Client: What are the two sequences?

Consultant: The target, a bacterial HPr domain-containing protein: MITKNITVDPASVADASTTAMLVQIASQFDSSIHVKYGERQFNAKSIMGMMTLGITPGAEIAVTADGSDEQGAIDRISDFLSAK

The starting design, a 94-residue minibinder: SFAERRAELRALVRKFYESMMAVLKKLKDGKASPGMKKKYKEFVRNQIKDFEDDLEELKEKSKDDKEDKKAVEEAKELFEERKKVLEKEIEKAQ

The two are predicted to dock like this:
């Protein structure tokens, strides 16, 4: 189980497709993936949940991945949200 | 309240619709290979199904609250209208 704190780069979330793309990325992995923003936490593979969460530019979030591909999941999501 | 719940659910449907349209717009830019177009179309179809399933779950959770049930039913009606548009846009993204 890996948890990484990520500051969301404004460039990463510049358009309406960003939440959908994040869900698409998370769905590629077998690991359980959750995103915490403030006091709220949601399954990163749920588009309704992630849209309810409402991640904004510059948000500080915690991403937790737990599973066989957890490191790959964390790296890929971190790269996406950090505009790398 | 009913008004707040109704507004919240309709906003989620609109946000979902706008997100899916933004994904489909990326296909129209002419940069995507045929394989990528197929992958993104399948992604959008899967998200439509997942969102529809989530709305059905909300409907079940709202069975004992008439105001909540009505708000969920109205959101599902809006979603069906937006779903039809999205499905047409998926076919146009050839």
């Amino acid at each position: 189980m890996i948890t990484k704190n990520i500051t969301v780069d404004p460039a990463s979330v510049a358009d309406a497709s960003t939440t959908a793309m994040l869900v698409q990325i998370a769905s590629q992995f077998d690991s359980s993936i959750h995103v915490k923003y403030g006091e709220r936490q949601f399954n990163a593979k749920s588009i309704m949940g992630m849209m309810t969460l409402g991640i904004t530019p510059g948000a500080e979030i915690a991403v937790t991945a737990d599973g066989s591909d957890e490191q790959g999941a964390i790296d890929r999501i971190s790269d996406f949200l950090s505009a790398k | 309240s009913f008004a707040e719940r109704r507004a919240e659910l309709r906003a989620l449907v609109r946000k979902f619709y706008e997100s899916m349209m933004a994904v489909l717009k990326k296909l129209k830019d002419g940069k995507a290979s045929p394989g990528m177009k197929k992958k993104y179309k399948e992604f959008v179809r899967n998200q439509i199904k997942d969102f529809e399933d989530d709305l059905e779950e909300l409907k079940e959770k709202s069975k004992d609250d008439k105001e909540d049930k009505k708000a969920v039913e109205e959101a599902k009606e809006l979603f069906e209208e937006r779903k039809k548009v999205l499905e047409k846009e998926i076919e146009k993204a050839q």

Client: Where is the site?

Consultant: The binder's first two helices face the target's helical residues Ser17, Ala20, Met21, Val23, Gln24, Ile47, Met48, Met51 and Thr52, and its loop residues Asp15, Ala16, Ser46 and Gly54. All structures and binding effects here are computed estimates, not measurements. Each round makes substitutions in the best binder so far, the parent sequence.

Client: We begin in helix 1, with phenylalanine 16 to tyrosine and serine 19 to leucine. Phe16 rests against target Ile47 and Met51, and Ser19 hydrogen-bonds to target Ala16's backbone. True or false: this boosts predicted affinity.

Consultant: False; predicted affinity falls sharply, and no reliable complex emerges. A hydroxyl may be unwelcome on that greasy patch, or leucine may crowd the target's backbone.

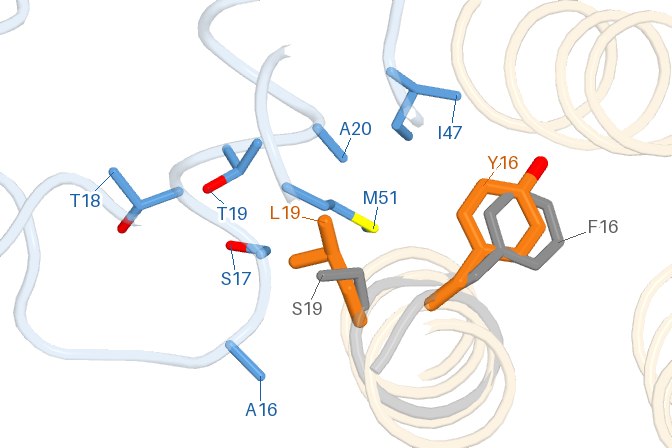
Serine 19 to leucine and phenylalanine 16 to tyrosine, overlaid on the parent's pose near target Ala16, Ile47 and Met51, with old side chains gray, new ones orange and target residues blue. In every panel, a dashed line is a polar contact in that particular model; the discussion ignores those that don't recur across predictions.

Client: Next, valine 23 to isoleucine and tyrosine 40 to methionine. Val23 grazes target Ser17, Ala20 and Met21; Tyr40, in helix 2, meets target Met21. Is predicted affinity intact?

Consultant: It actually increases, and this becomes the parent sequence. Ile23 settles against target Met21, Met40 reaches target Met21 and Gln24, and binder Lys26 gains a hydrogen bond to target Ser17. Together, the longer isoleucine and flexible methionine probably fit this surface more closely.

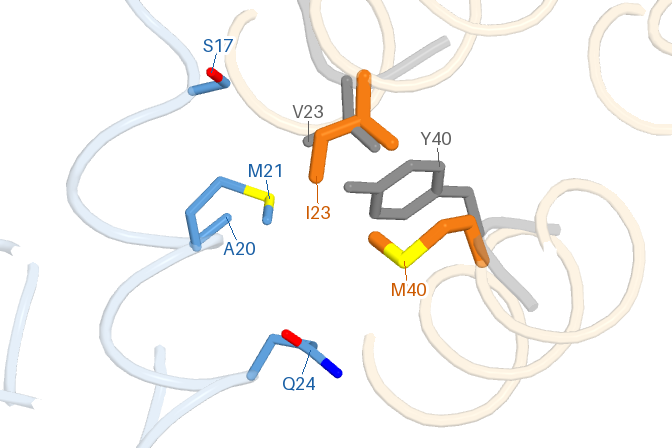
Valine 23 to isoleucine and tyrosine 40 to methionine, beside target Met21 and Gln24.

Client: Take phenylalanine 16 to tyrosine with aspartate 54 to alanine. Phe16 covers target Ile47 and Met51; Asp54, in helix 2, touches target Met48. Upgrade or downgrade?

Consultant: A large predicted downgrade, with no dependable placement. Tyr16 is common to both setbacks, which casts suspicion on its hydroxyl without isolating it.

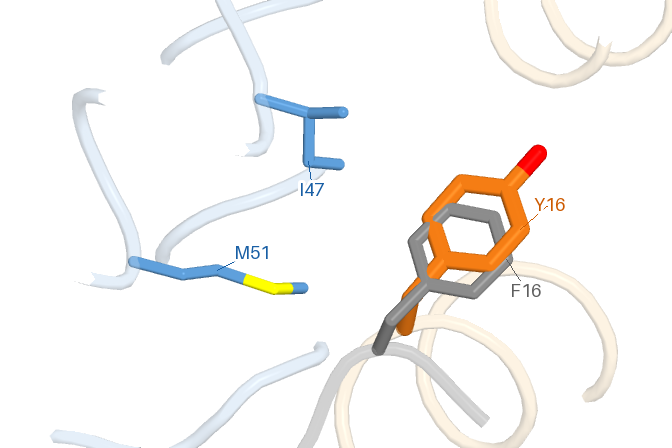
Phenylalanine 16 to tyrosine, by target Ile47 and Met51.

Client: Now phenylalanine 16 to glutamate and phenylalanine 43 to valine. The first ring contacts target Ile47 and Met51; the second, in helix 2, target Ala20 and Gln24. True or false: modelled affinity rises.

Consultant: False; modelled affinity drops steeply and the complex becomes uncertain. Burying a charge while shrinking another hydrophobic contact is probably costly.

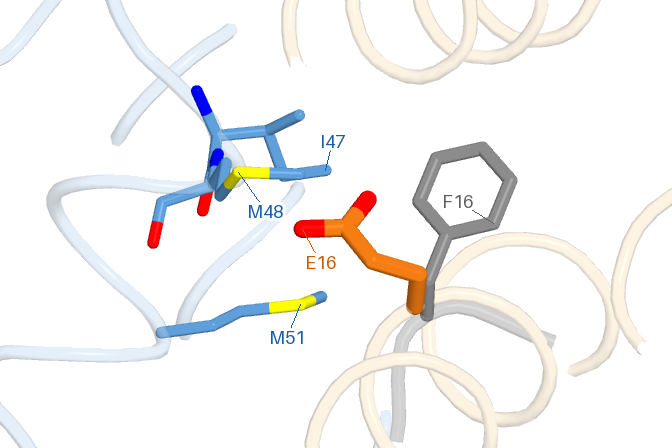
Phenylalanine 16 to glutamate, overlaid on the parent's pose near target Ile47, Met48 and Met51.

Client: Lys26, in helix 1, forms a salt bridge with target Asp15 and a hydrogen bond with target Ser17; Met40 touches target Met21 and Gln24. Do lysine 26 to methionine and methionine 40 to isoleucine preserve affinity?

Consultant: No, predicted affinity plunges, leaving no trustworthy pose. Methionine cannot form a salt bridge, and branched isoleucine may lack the reach needed at 40.

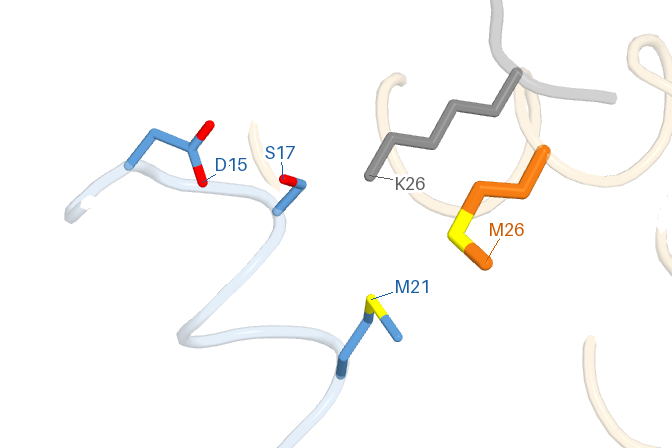
Lysine 26 to methionine, near target Asp15, Ser17 and Met21.

Client: Consider serine 19, glycine 35 and aspartate 54, each to alanine. Ser19 bonds to target Ala16, Asp54 touches target Met48, and Gly35, in helix 2, makes no lasting contact. Upgrade or downgrade?

Consultant: A large predicted downgrade. Ala54 keeps its contact, but Ala19 only brushes target Ala16 and Ala20. The binder moves, gaining contacts with target Ile47 and Ser27 while its Ala22 and Ile23 lose theirs. Losing the serine's hydrogen bond may contribute.

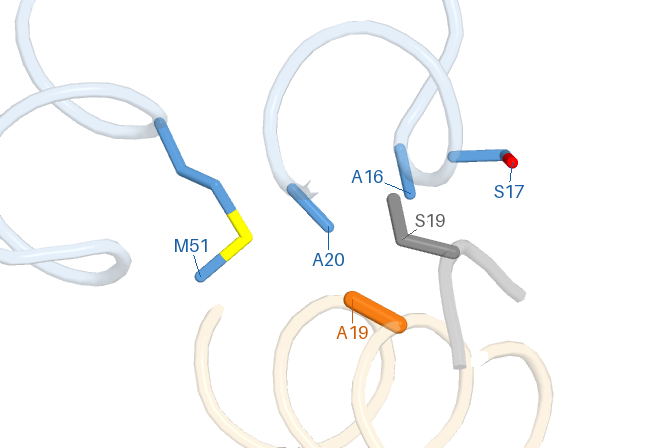
Serine 19 to alanine, among target Ala16, Ser17, Ala20 and Met51.

Client: Then lysine 15 to tryptophan and leucine 58 to tyrosine. Lys15, in helix 1, lies along target Met51 and hydrogen-bonds to its backbone; Leu58, in helix 2, skims target Met48. True or false: predicted affinity improves.

Consultant: False; predicted affinity is far lower, with no convincing arrangement. Tryptophan may be unable to reproduce lysine's backbone bond, and either ring could crowd the interface.

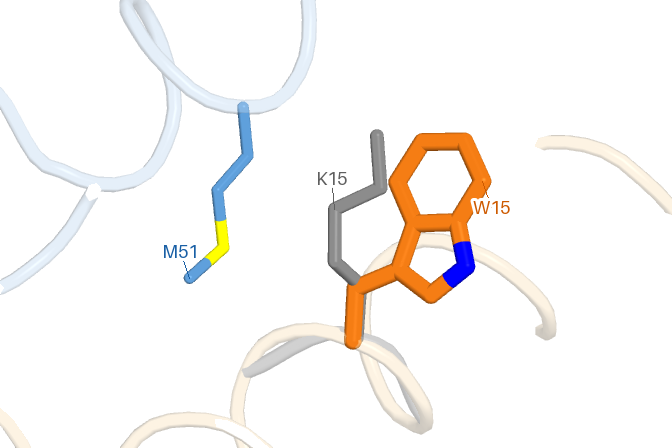
Lysine 15 to tryptophan, overlaid on the parent's pose at target Met51.

Client: Ser19 bonds to target Ala16, and Gln47, in helix 2, leans on target Ile47. Do serine 19 to alanine and glutamine 47 to threonine leave affinity intact?

Consultant: No, computed affinity drops. Ala19 touches target Ala16, and Thr47 hydrogen-bonds to target Gln24 while still meeting target Ile47. But binder Ala22 loses its contacts and Ile23 leaves target Met21, which may outweigh the new bond.

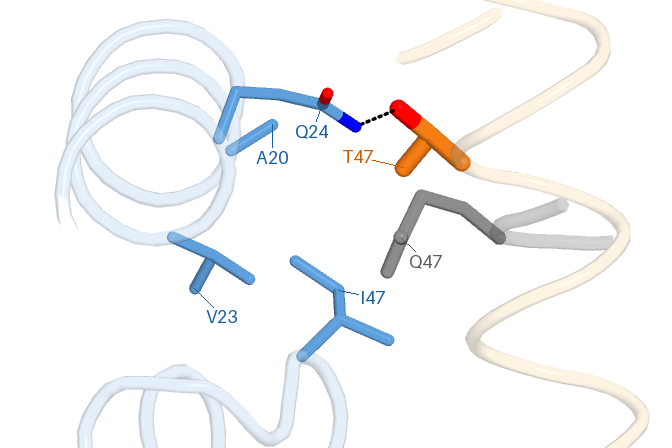
Glutamine 47 to threonine, near target Gln24 and Ile47.

Client: What about lysine 15 to arginine, aspartate 68 to glutamate and alanine 93 to valine? Lys15 holds target Met51; Asp68, in helix 3, and Ala93, in a loop, are off the interface. Upgrade or downgrade?

Consultant: A predicted upgrade, and all three enter the parent sequence. Arg15 keeps the contact and backbone bond with target Met51, as suits another long hydrogen-bond donor. The others remain clear of the target, so contacts don't explain the gain.

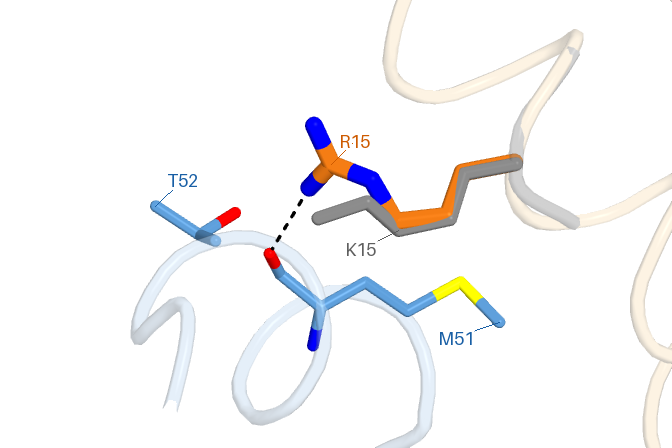
Lysine 15 to arginine, beside target Met51 and Thr52.

Client: Now serine 19 to alanine with glutamate 60 to lysine. Ser19 bonds to target Ala16; Glu60, in helix 2, doesn't engage the target. True or false: modelled affinity goes up.

Consultant: False; modelled affinity goes far down. Ala19 touches target Ala16, but binder Ala22 loses target Ala16 and Ser17, and Lys26 loses its salt bridge. That end of helix 1 seems to loosen.

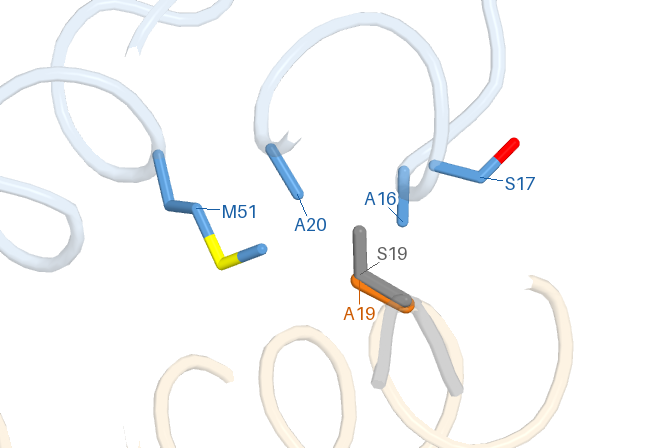
Serine 19 to alanine, near target Ala16 and Ser17.

Client: Pair serine 19 to alanine with glutamine 47 to alanine, where the old residues hold target Ala16 and Ile47 respectively. Is predicted affinity intact?

Consultant: It actually increases, so both join the parent sequence. Ala19 now meets target Met51, which binder Phe16 releases, and Ala47 only grazes target Ile47. Binder Phe51 gains target Ile47, and Leu12 gains target Met48. Ala19 also appears in poorer variants, so its value seems to depend on context, perhaps on the room Ala47 leaves.

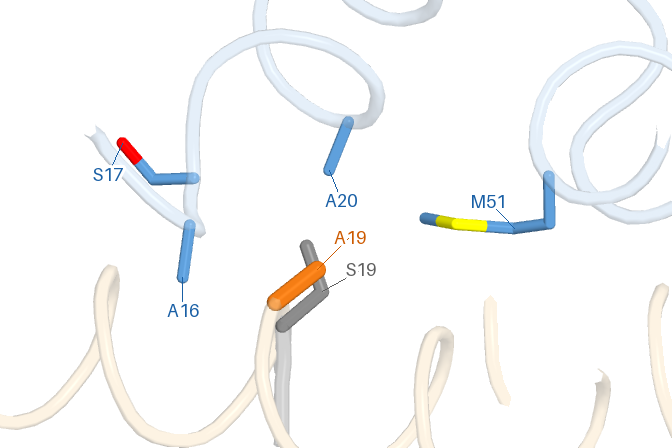
Serine 19 to alanine, near target Ala16, Ala20 and Met51.

Client: Next, leucine 12 to glutamate and arginine 15 to glutamate. Leu12, in helix 1, nestles against target Met48, Met51 and Thr52; Arg15 bonds to target Met51. Upgrade or downgrade?

Consultant: A large predicted downgrade, without a credible complex. Carboxylates are probably ill suited to the methionines, and glutamate cannot donate arginine's hydrogen bond.

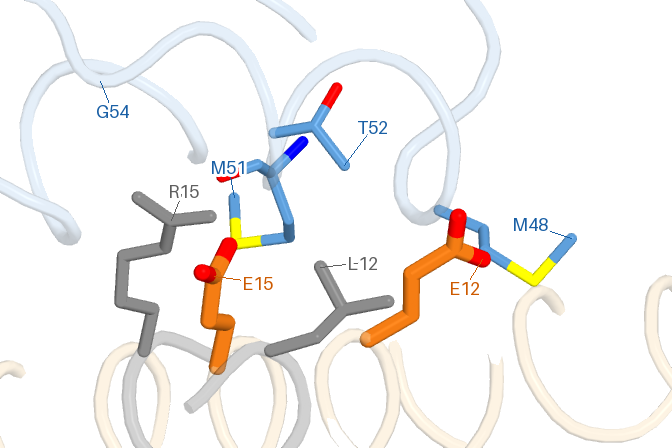
Leucine 12 and arginine 15 to glutamate, by target Met48, Met51 and Thr52.

Client: Take arginine 15 to leucine, phenylalanine 43 to tyrosine and phenylalanine 51 to tryptophan. Arg15 holds target Met51, Phe43 target Ala20 and Gln24, and Phe51, in helix 2, target Ile47 and Met48. True or false: computed affinity rises.

Consultant: False; computed affinity falls heavily. Tyr43 makes a backbone hydrogen bond with target Gln24 and Trp51 adds target Met51, but Leu15 loses the arginine's bond. The binder repositions, its Leu12 leaving target Met48 and its Ala22 disengaging. The lost bond or larger rings could be responsible.

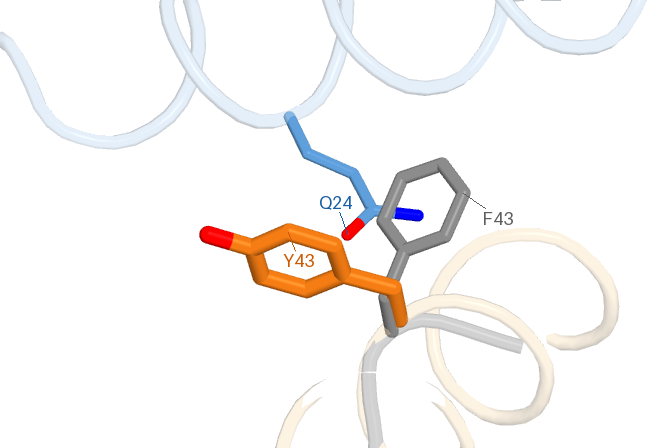
Phenylalanine 43 to tyrosine at target Gln24, with the old binder overlaid on the new pose.

Client: Asp54 touches target Met48, while Lys59, in helix 2, has no regular partner on the target. Do aspartate 54 to alanine and lysine 59 to leucine leave affinity intact?

Consultant: Yes, predicted affinity is about the same, and the parent sequence stays. Ala54 still meets target Met48 and Leu59 makes no contact. The carboxylate looks dispensable here, suggesting that earlier losses with Ala54 owe more to the accompanying substitutions.

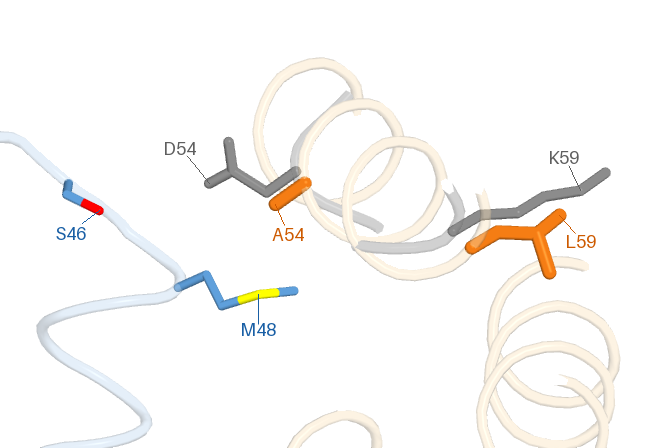
Aspartate 54 to alanine and lysine 59 to leucine, with target Ser46 and Met48.

Client: Then arginine 15 to lysine, alanine 19 to lysine and isoleucine 23 to leucine. Arg15 and Ala19 contact target Met51, and Ile23 target Met21. Upgrade or downgrade?

Consultant: A large predicted downgrade. Lys19 gains a salt bridge with target Asp15, but the binder slides: Lys15 loses the backbone bond, Leu23 disengages, and Leu12 leaves target Met48 and Thr52. Lysine serves at 15 in earlier parents, so bulk at 19 or the altered shape at 23 seems likelier to blame.

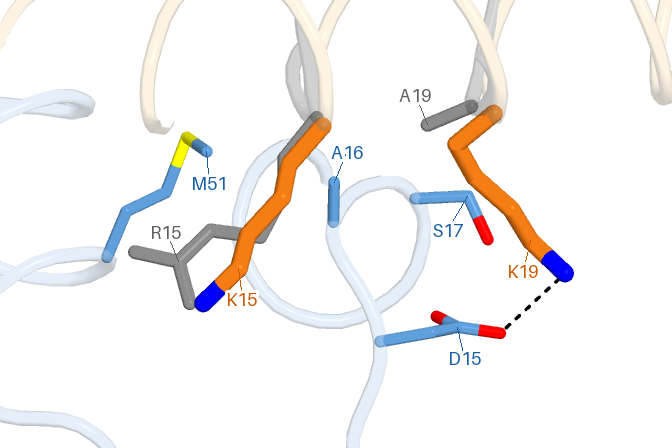
Alanine 19 and arginine 15 to lysine, near target Asp15, Ala16 and Met51, with the old binder overlaid on the new pose.

Client: Combine aspartate 54 to alanine, at the contact with target Met48, and glutamate 60 to lysine, off the interface. True or false: predicted affinity improves.

Consultant: False; predicted affinity stays roughly level, so neither is kept. Ala54 retains target Met48 and Lys60 stays clear. Lys60 alone therefore seems an unlikely cause of the earlier loss beside Ala19.

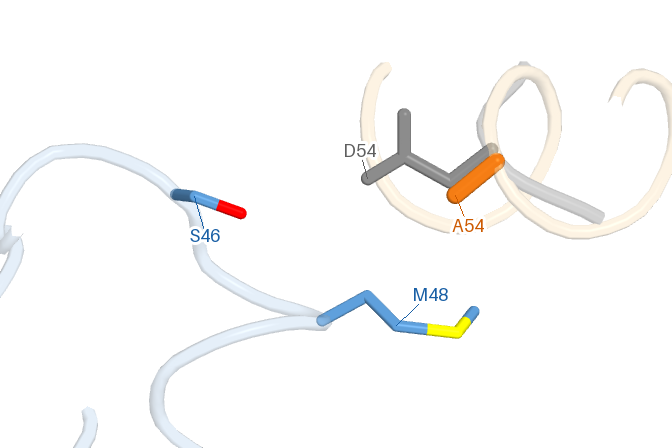
Aspartate 54 to alanine, beside target Ser46 and Met48.

Client: Do glutamate 42 to asparagine, in helix 2, and arginine 82 to lysine, in helix 3, leave affinity intact? Neither old residue holds the target.

Consultant: Yes, modelled affinity is essentially unchanged, and the parent sequence stands. Neither new residue engages the target, which probably explains the tolerance.

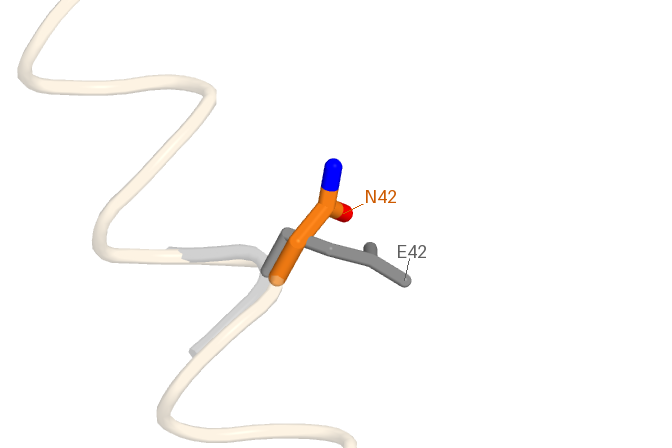
Glutamate 42 to asparagine, with no target residue close enough to show.

Client: Which design is best overall?

Consultant: The one carrying Arg15, Ala19, Ile23, Met40, Ala47, Glu68 and Val93. It has a confidently modelled interface and is predicted to bind far better than the start: SFAERRAELRALVRRFYEAMMAILKKLKDGKASPGMKKKMKEFVRNAIKDFEDDLEELKEKSKDDKEEKKAVEEAKELFEERKKVLEKEIEKVQ

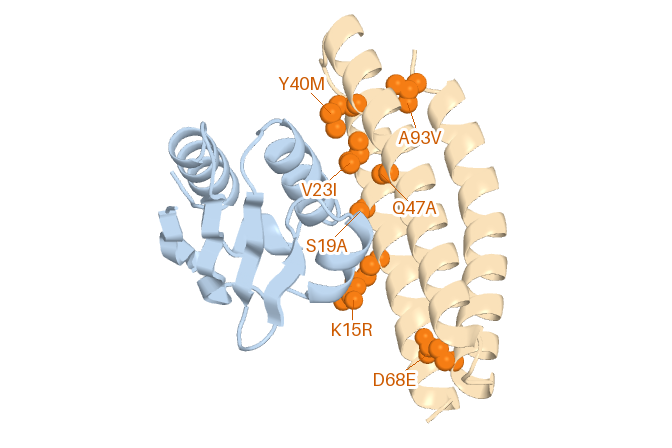
The final complex, with the target pale blue, the binder pale orange and side chains that differ from the start as orange spheres.

Client: So what does this target want?

Consultant: The predictions favor hydrophobic cover for target Ile47, Met48 and Met51, supplied by binder Leu12, Phe16, Phe51 and Leu55. Binder Ile23, Met40 and Phe43 cover the neighboring patch of target Ala20, Met21 and Gln24. Long, positive side chains flank these: arginine or lysine at 15 for target Met51's backbone, and Lys26 for target Asp15 and Ser17. Small residues suit the close approaches, with Ala22 against target Ala16 and Ser17, and Ala19 favored when paired with Ala47. Position 54 accepts aspartate or alanine.

Since substitutions come in groups, individual blame is tentative. Still, the predictions argue against charge at 12 or 16, tyrosine at 16, bulk at 19, losing the positive charge at 15 or 26, and accepting a new polar bond that displaces the surrounding contacts.